# Side-chain requirements for a nanobody against a bacterial DNA ligase

A protein surface that mixes exposed leucines with glutamates and glutamines poses a twofold chemical problem: a binder must cover the hydrocarbon without leaving the polar groups short of partners. This was the problem at the site examined here, on what may be a single domain of a bacterial DNA ligase.

Target sequence: MEAYGVNMESKEQPLGSRFEGMTFVVTGTLPTLERKEAAALIEQQGGKVSGSVSKKTSMVLAGENAGSKLTKARELGIQVISEKELLDMLI

Starting nanobody: QVQLVESGGGLVQPGRSLRLSCAASGYDFSILVMAWYRQAPGKQRELVASISSSGGTYYADSVKGRFTISRDNGKNTVYLQMNSLKPEDTAVYYCNVLGYPYWGQGTQVTVSS

Here is the predicted structure of the unmutated complex.
């Protein structure tokens, strides 16, 4: 019987799983979200946010003036999305 | 677990206003992106507006300039002020945390002569 098995995993449980197994890099200035807020959205869906672009990166969320991380994403063939595309994925 | 209760819907004539409220509990809402959605009969649910924890807002093109989302973190409440209502705004309106897969009952808004 599992009556005693309440799991007290207390910290920031994901609210969904839409990004499970995915790693994002967030770069540039987003139109409505601060970068930390975009990171929180990704993490709330089970995703991970990394500070650098690598072959393990699933997507780069790029705003204005995204700089070298966007360039590296293009070099590695990593999908780049906008804030609007991120929001649309969360409907 | 997040709980969300929508209210403020009703039947109104075109051109009039309504203000929807969403009471939220079960999580620290000061850090969440909150959103209003709507679903008209026979249509898919669509994002209407969102508001980030820092107050940044997004609006669907169909409601820009007419609807305003706001939040009061002290009361764990999110609002949607809907002005210049049109028959096309008729729908069940839901609030939610952006991306959260469980939904409340919503509140019906009907805009009709």
């Amino acid at each position: 019987m599992e009556a005693y098995g309440v799991n007290m995993e207390s910290k920031e449980q994901p609210l969904g799983s839409r990004f499970e197994g995915m790693t994002f890099v967030v770069t540039g200035t987003l139109p409505t979200l601060e970068r930390k807020e975009a990171a929180a959205l990704i993490e709330q869906q089970g995703g991970k946010v990394s500070g650098s672009v690598s072959k393990k990166t699933s997507m780069v969320l790029a705003g204005e003036n995204a700089g070298s991380k966007l360039t590296k994403a293009r070099e590695l063939g990593i999908q780049v999305i906008s804030e609007k595309e991120l929001l649309d994925m969360l409907i | 677990q997040v709980q969300l209760v929508e209210s403020g819907g009703g039947l109104v004539q075109p051109g009039r206003s309504l203000r929807l409220s969403c009471a939220a509990s079960g999580y620290d809402f000061s850090i969440l992106v909150m959103a209003w959605y709507r679903q008209a009969p026979g249509k898919q649910r669509e994002l209407v507006a969102s508001i980030s924890s820092s107050g940044g807002t997004y609006y669907a093109d169909s409601v820009k300039g007419r609807f305003t989302i706001s939040r009061d973190n002290g009361k764990n409440t999110v609002y949607l002020q809907m002005n210049s209502l049109k028959p096309e705004d008729t729908a069940v309106y839901y609030c939610n945390v952006l991306g959260y897969p469980y939904w409340g009952q919503g509140t019906q808004v009907t805009v009709s002569s």

Both chains are numbered sequentially, without an antibody numbering scheme. All structures and binding outcomes described here were computed, and none was measured. Each variant was built on the best design so far, termed the current lead, and compared with it.

## The CDR3 and CDR1 loops

The edit Y100R replaced a CDR3 tyrosine that lay against the target's Leu15. With Y100R in place, the target was predicted to be engaged worse than by the current lead, the starting nanobody. No reliable pose emerged, but a charged, flexible arginine was presumably a poorer cover for leucine than an aromatic ring.

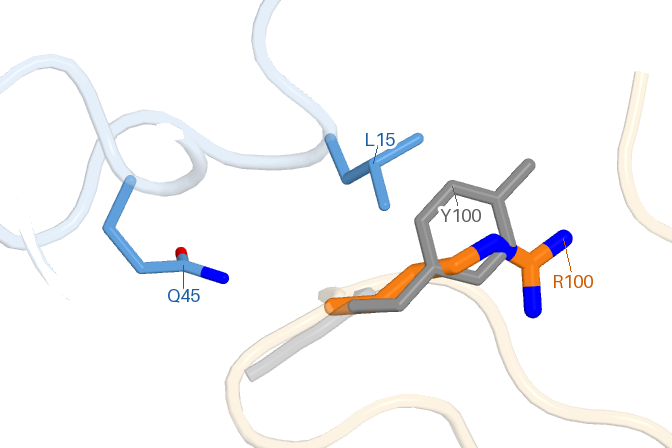
Y100R near the target's Leu15 and Gln45, with the old side chain in gray, the new one in orange and target residues in blue. Throughout, dashed lines are the polar contacts of just the one model drawn; the text goes by what most predictions agree on, which may be fewer bonds.

The next variant combined L32Y and G99L. In CDR1, Leu32 grazed the target's Leu15 and Gln44, while the backbone of Gly99 in CDR3 hydrogen-bonded to the target's Gln45 and the main chain of Leu90. This variant showed reduced predicted binding and could not be placed with confidence. Either larger side chain might have crowded the interface.

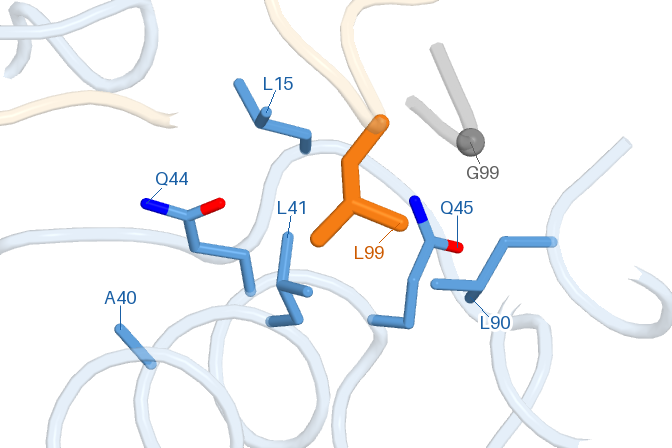
G99L among the target's Leu15, Leu41, Gln44, Gln45 and Leu90.

## CDR2 and the acidic helix

S54H was paired with P101I. Ser54 in CDR2 hydrogen-bonded to the target's Glu37 through both backbone and side chain, and Pro101 in CDR3 brushed the target's Leu15 and Gly16. The binder bearing both edits was expected to engage the target about as tightly as the current lead, and was not kept. His54 preserved the bonds to Glu37 and rested against the target's Glu34 and Glu37, while Ile101 only skimmed its Arg18. Retaining those bonds may explain the tolerance.

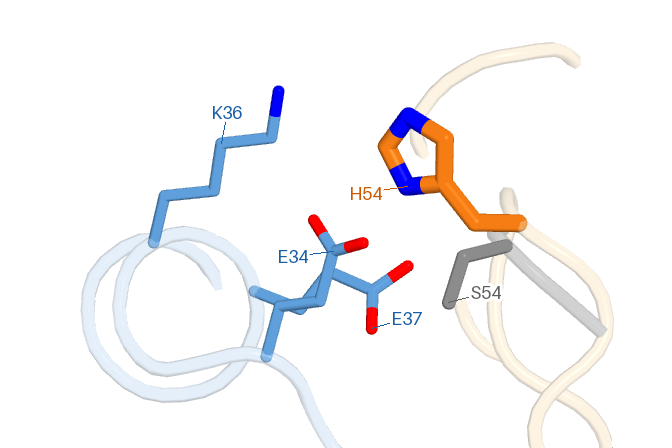
S54H beside the target's Glu34, Lys36 and Glu37.

S52H altered another CDR2 serine that hydrogen-bonded to the target's Glu37. From what the model indicated, the edit likely diminished binding. The pose was uncertain, but an imidazole may have been too bulky to donate a bond from where the short hydroxyl had sat.

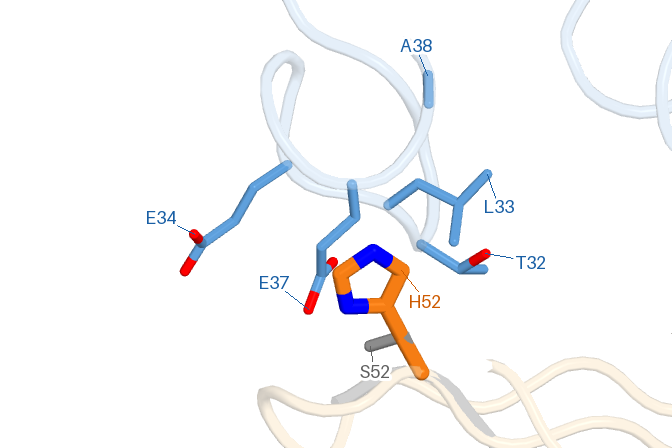
S52H laid onto the earlier design's pose, near the target's Leu33, Glu34 and Glu37.

S52K exchanged the same serine, and its bond to Glu37, for a positively charged side chain. With lysine in place, the target was predicted to be engaged worse than by the current lead, and no dependable pose was found. Together with the histidine result, this suggested that compact geometry mattered more here than complementary charge.

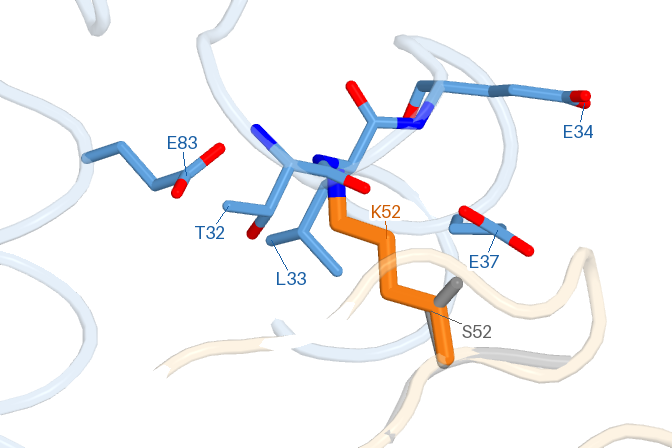
S52K superimposed on the earlier design's pose, with the target's Glu34, Glu37 and Glu83.

S54D put a carboxylate in place of Ser54, another of Glu37's partners. The variant showed reduced binding in the prediction, with no well-defined complex. Aspartate cannot normally donate a side-chain hydrogen bond, and repulsion from the target's glutamates may have contributed.

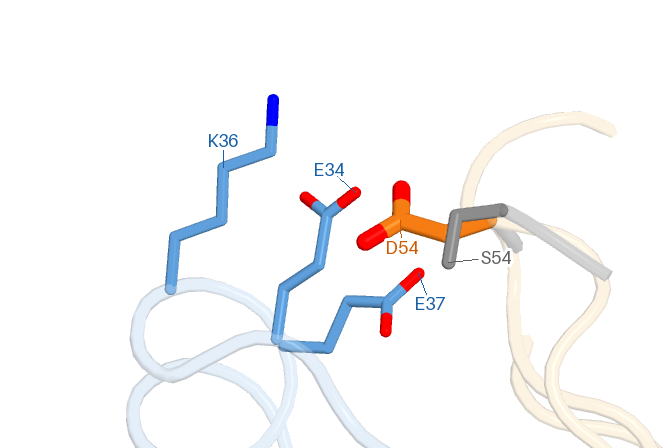
S54D overlaid on the earlier design's pose, near the target's Glu34, Lys36 and Glu37.

## The margins of the interface

T57R changed a CDR2 threonine that made only glancing contact with the target's Thr32. The binder bearing T57R was predicted to engage the target more tightly, and became the current lead. Arg57 was equally peripheral to Thr32, so the contacts did not explain the gain.

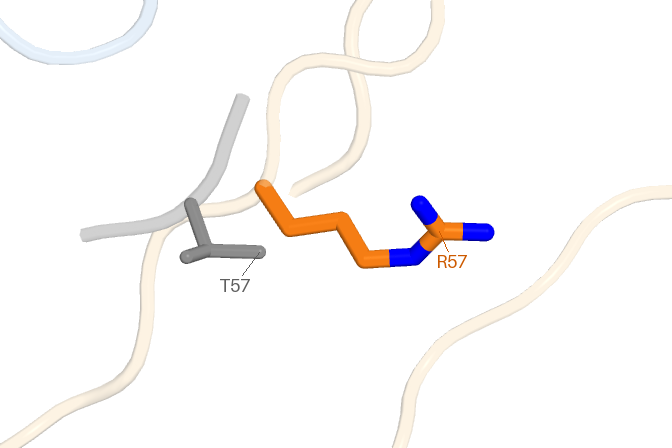
T57R, with no target residue close enough to be drawn.

L32N substituted an amide for the CDR1 leucine at the fringe of the target's Leu15 and Gln44. According to the model, the edit likely had little effect on binding, and it was set aside. Asn32 hydrogen-bonded to Gln44, a gain perhaps offset by the cost of removing water from both amides.

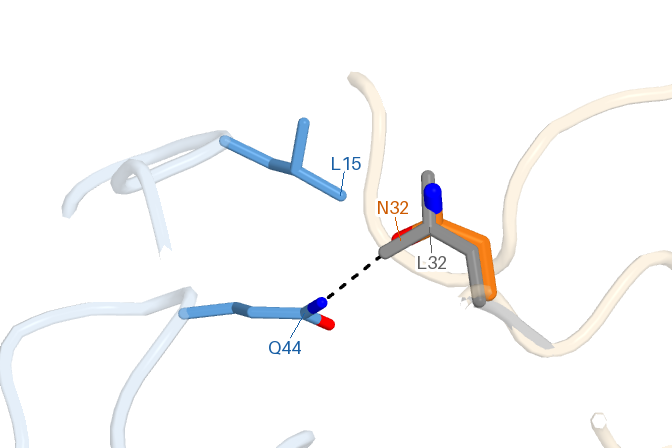
L32N next to the target's Leu15 and Gln44.

Y58R replaced a CDR2 tyrosine that rested on the target's Lys84 and Leu87. With Y58R in place, the target was predicted to be engaged about as well as by the current lead, which was retained. Arg58 kept the Leu87 contact, plausibly through its aliphatic stem, but not that with Lys84. The binder's Leu47 lost touch with Leu87, whereas its Tyr27 bonded to the target's Gln13 backbone and its Ile31 backbone to Gln44. These changes may have balanced out.

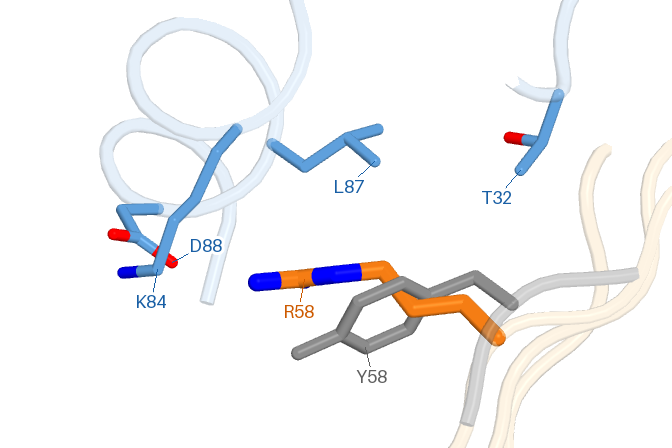
Y58R among the target's Thr32, Lys84, Leu87 and Asp88.

## Around the target's Glu37 and Leu41

V33D and S53K were introduced together. Val33 in CDR1 sat against the target's Leu41, and Ser53 in CDR2 hydrogen-bonded to Glu37. The variant showed greatly reduced predicted binding and yielded no trustworthy pose. Burying a carboxylate against leucine and losing a short hydrogen-bond donor were both plausible costs, but could not be separated.

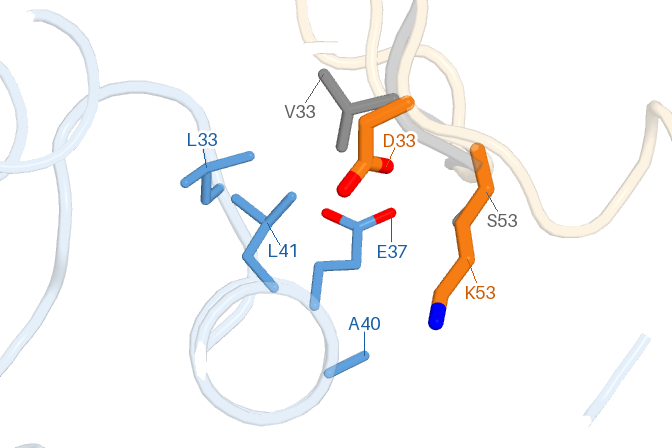
V33D and S53K laid onto the earlier design's pose, with the target's Leu33, Glu37 and Leu41.

S54N offered a neutral amide in place of the serine bonded to Glu37. The binder bearing it was expected to engage the target far less tightly than the current lead, and its position was unresolved. Charge alone therefore could not account for the behavior of position 54. Asparagine and aspartate, similar in shape, may both have disturbed a loop geometry that serine and histidine allowed.

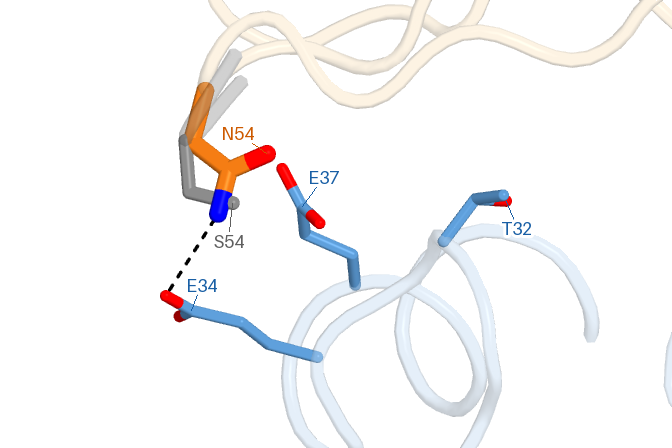
S54N near the target's Thr32, Glu34 and Glu37.

V97Y and L98I changed adjacent CDR3 residues. Val97 lightly touched the target's Leu15, and Leu98 nestled against its Leu41 and Leu90. From what the model indicated, the pair likely enhanced binding, and both edits joined T57R in the current lead. Tyr97 remained marginal to Leu15, while Ile98 kept the earlier contacts and also reached the target's Leu87. A better fit among the leucines was a reasonable explanation, although neither edit was tested alone.

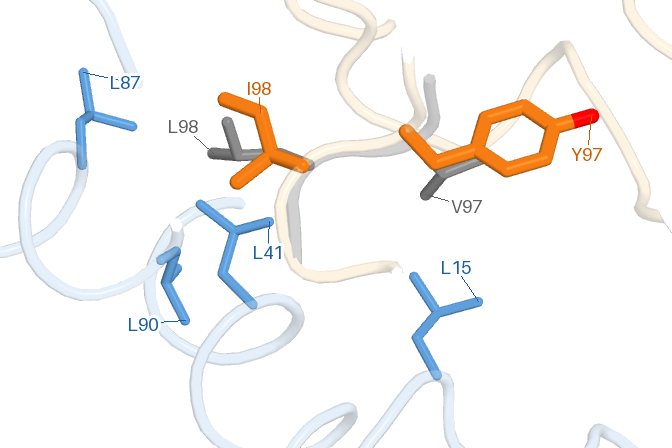
V97Y and L98I with the target's Leu15, Leu41, Leu87 and Leu90.

## Loop glycines and their neighbors

G56R and Y58F were combined in CDR2, where Gly56 just met the target's Thr32 and Tyr58 lay on its Leu87. With both in place, the target was predicted to be engaged far worse than by the current lead. Yet Arg56 leaned on Thr32 and hydrogen-bonded to the target's backbone at Pro31 and Thr32, and Phe58 contacted Lys84 and Leu87. These contacts did not explain the loss, which could have come from either edit.

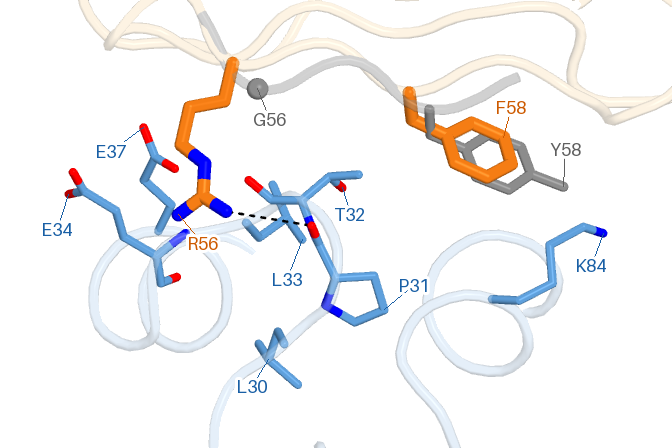
G56R and Y58F near the target's Pro31, Thr32, Glu37 and Lys84.

G99S added a small side chain to the CDR3 glycine whose backbone bonded to the target's Gln45 and Leu90. The variant showed sharply reduced binding in the model. Ser99 touched the target's Leu15, but those backbone bonds were gone. Although the binder's Tyr58 gained contact with Lys84, its Tyr27, Val33 and Ser52 parted from Leu15, Leu41 and Glu37, respectively. Even serine apparently left too little room for close approach, consistent with the earlier variant containing G99L.

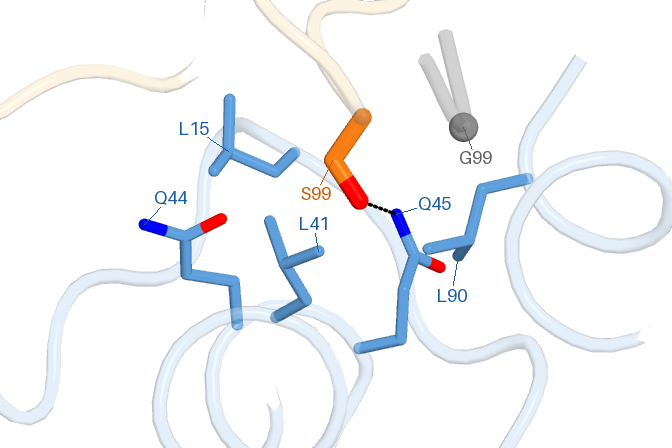
G99S among the target's Leu15, Leu41, Gln45 and Leu90.

G56L, made alone, replaced the CDR2 glycine bordering the target's Thr32. The binder bearing it was predicted to engage the target much less tightly than the current lead, with no credible pose. Since both variants with a side chain here fared poorly, the loop may have depended on a backbone conformation that glycine adopts most easily.

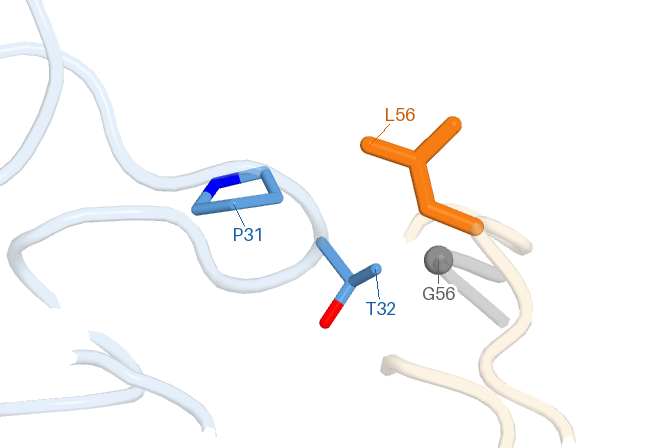
G56L beside the target's Pro31 and Thr32.

## Gln44 and the leucine cluster

L32N was introduced again, now in the lead carrying V97Y and L98I, where Leu32 still only skirted the target's Leu15 and Gln44. From what the model indicated, the edit likely enhanced binding, and it was carried forward. Asn32 hydrogen-bonded to Gln44 just as before, so that bond alone did not explain the different outcome. Its value may have depended on the altered CDR3.

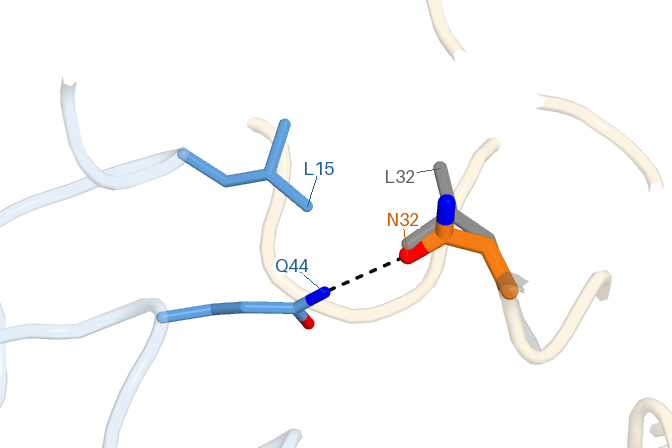
L32N near the target's Leu15 and Gln44, with the old binder laid onto the new pose.

I98R placed a charged side chain where Ile98 met the target's Leu41, Leu87 and Leu90. With I98R in place, the target was predicted to be engaged far worse than by the current lead, and no convincing complex formed. A guanidinium group would probably have paid heavily to shed its water among these leucines.

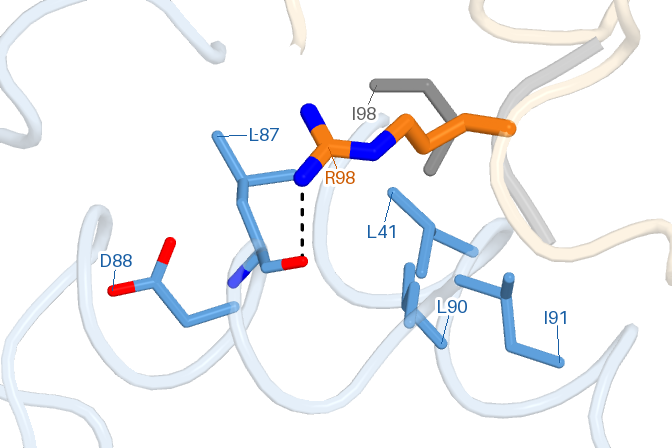
I98R with the target's Leu41, Leu87, Asp88, Leu90 and Ile91.

## The resulting interface

The best design overall carried L32N, T57R, V97Y and L98I. Its predicted binding was far better than that of the starting nanobody, and its interface was modelled with confidence.

Final sequence: QVQLVESGGGLVQPGRSLRLSCAASGYDFSINVMAWYRQAPGKQRELVASISSSGGRYYADSVKGRFTISRDNGKNTVYLQMNSLKPEDTAVYYCNYIGYPYWGQGTQVTVSS

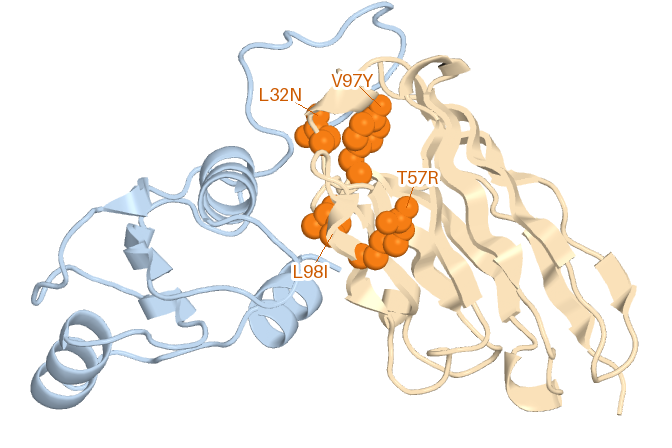
The whole final complex, with the target in pale blue, the binder in pale orange and side chains that differ from the start as orange spheres.

The predictions favored nonpolar cover for the target's aliphatic surface. The binder's Ile98 lay against Leu41, Leu87 and Leu90, its Val33 against Leu33 and Leu41, and its Tyr27 and Tyr100 against Leu15. Tyr58 added cover on Leu87, where arginine was also tolerated, and the framework residues Tyr37 and Leu47 met the target's Ile91.

Polar target groups were best served by short hydrogen-bonding partners: the binder's serines at 52, 53 and 54 for Glu37, Asn32 for Gln44 in the later background, and the Gly99 backbone for Gln45. Arg57 was favored without an evident contact to explain it, and Tyr97 only in company with Ile98.

The predictions argued against arginine at binder positions 98 and 100, bulky residues at 52, aspartate or asparagine at 54, and the pairing of V33D with S53K. They also favored keeping Gly56 and Gly99, since every variant that replaced either was expected to bind less well.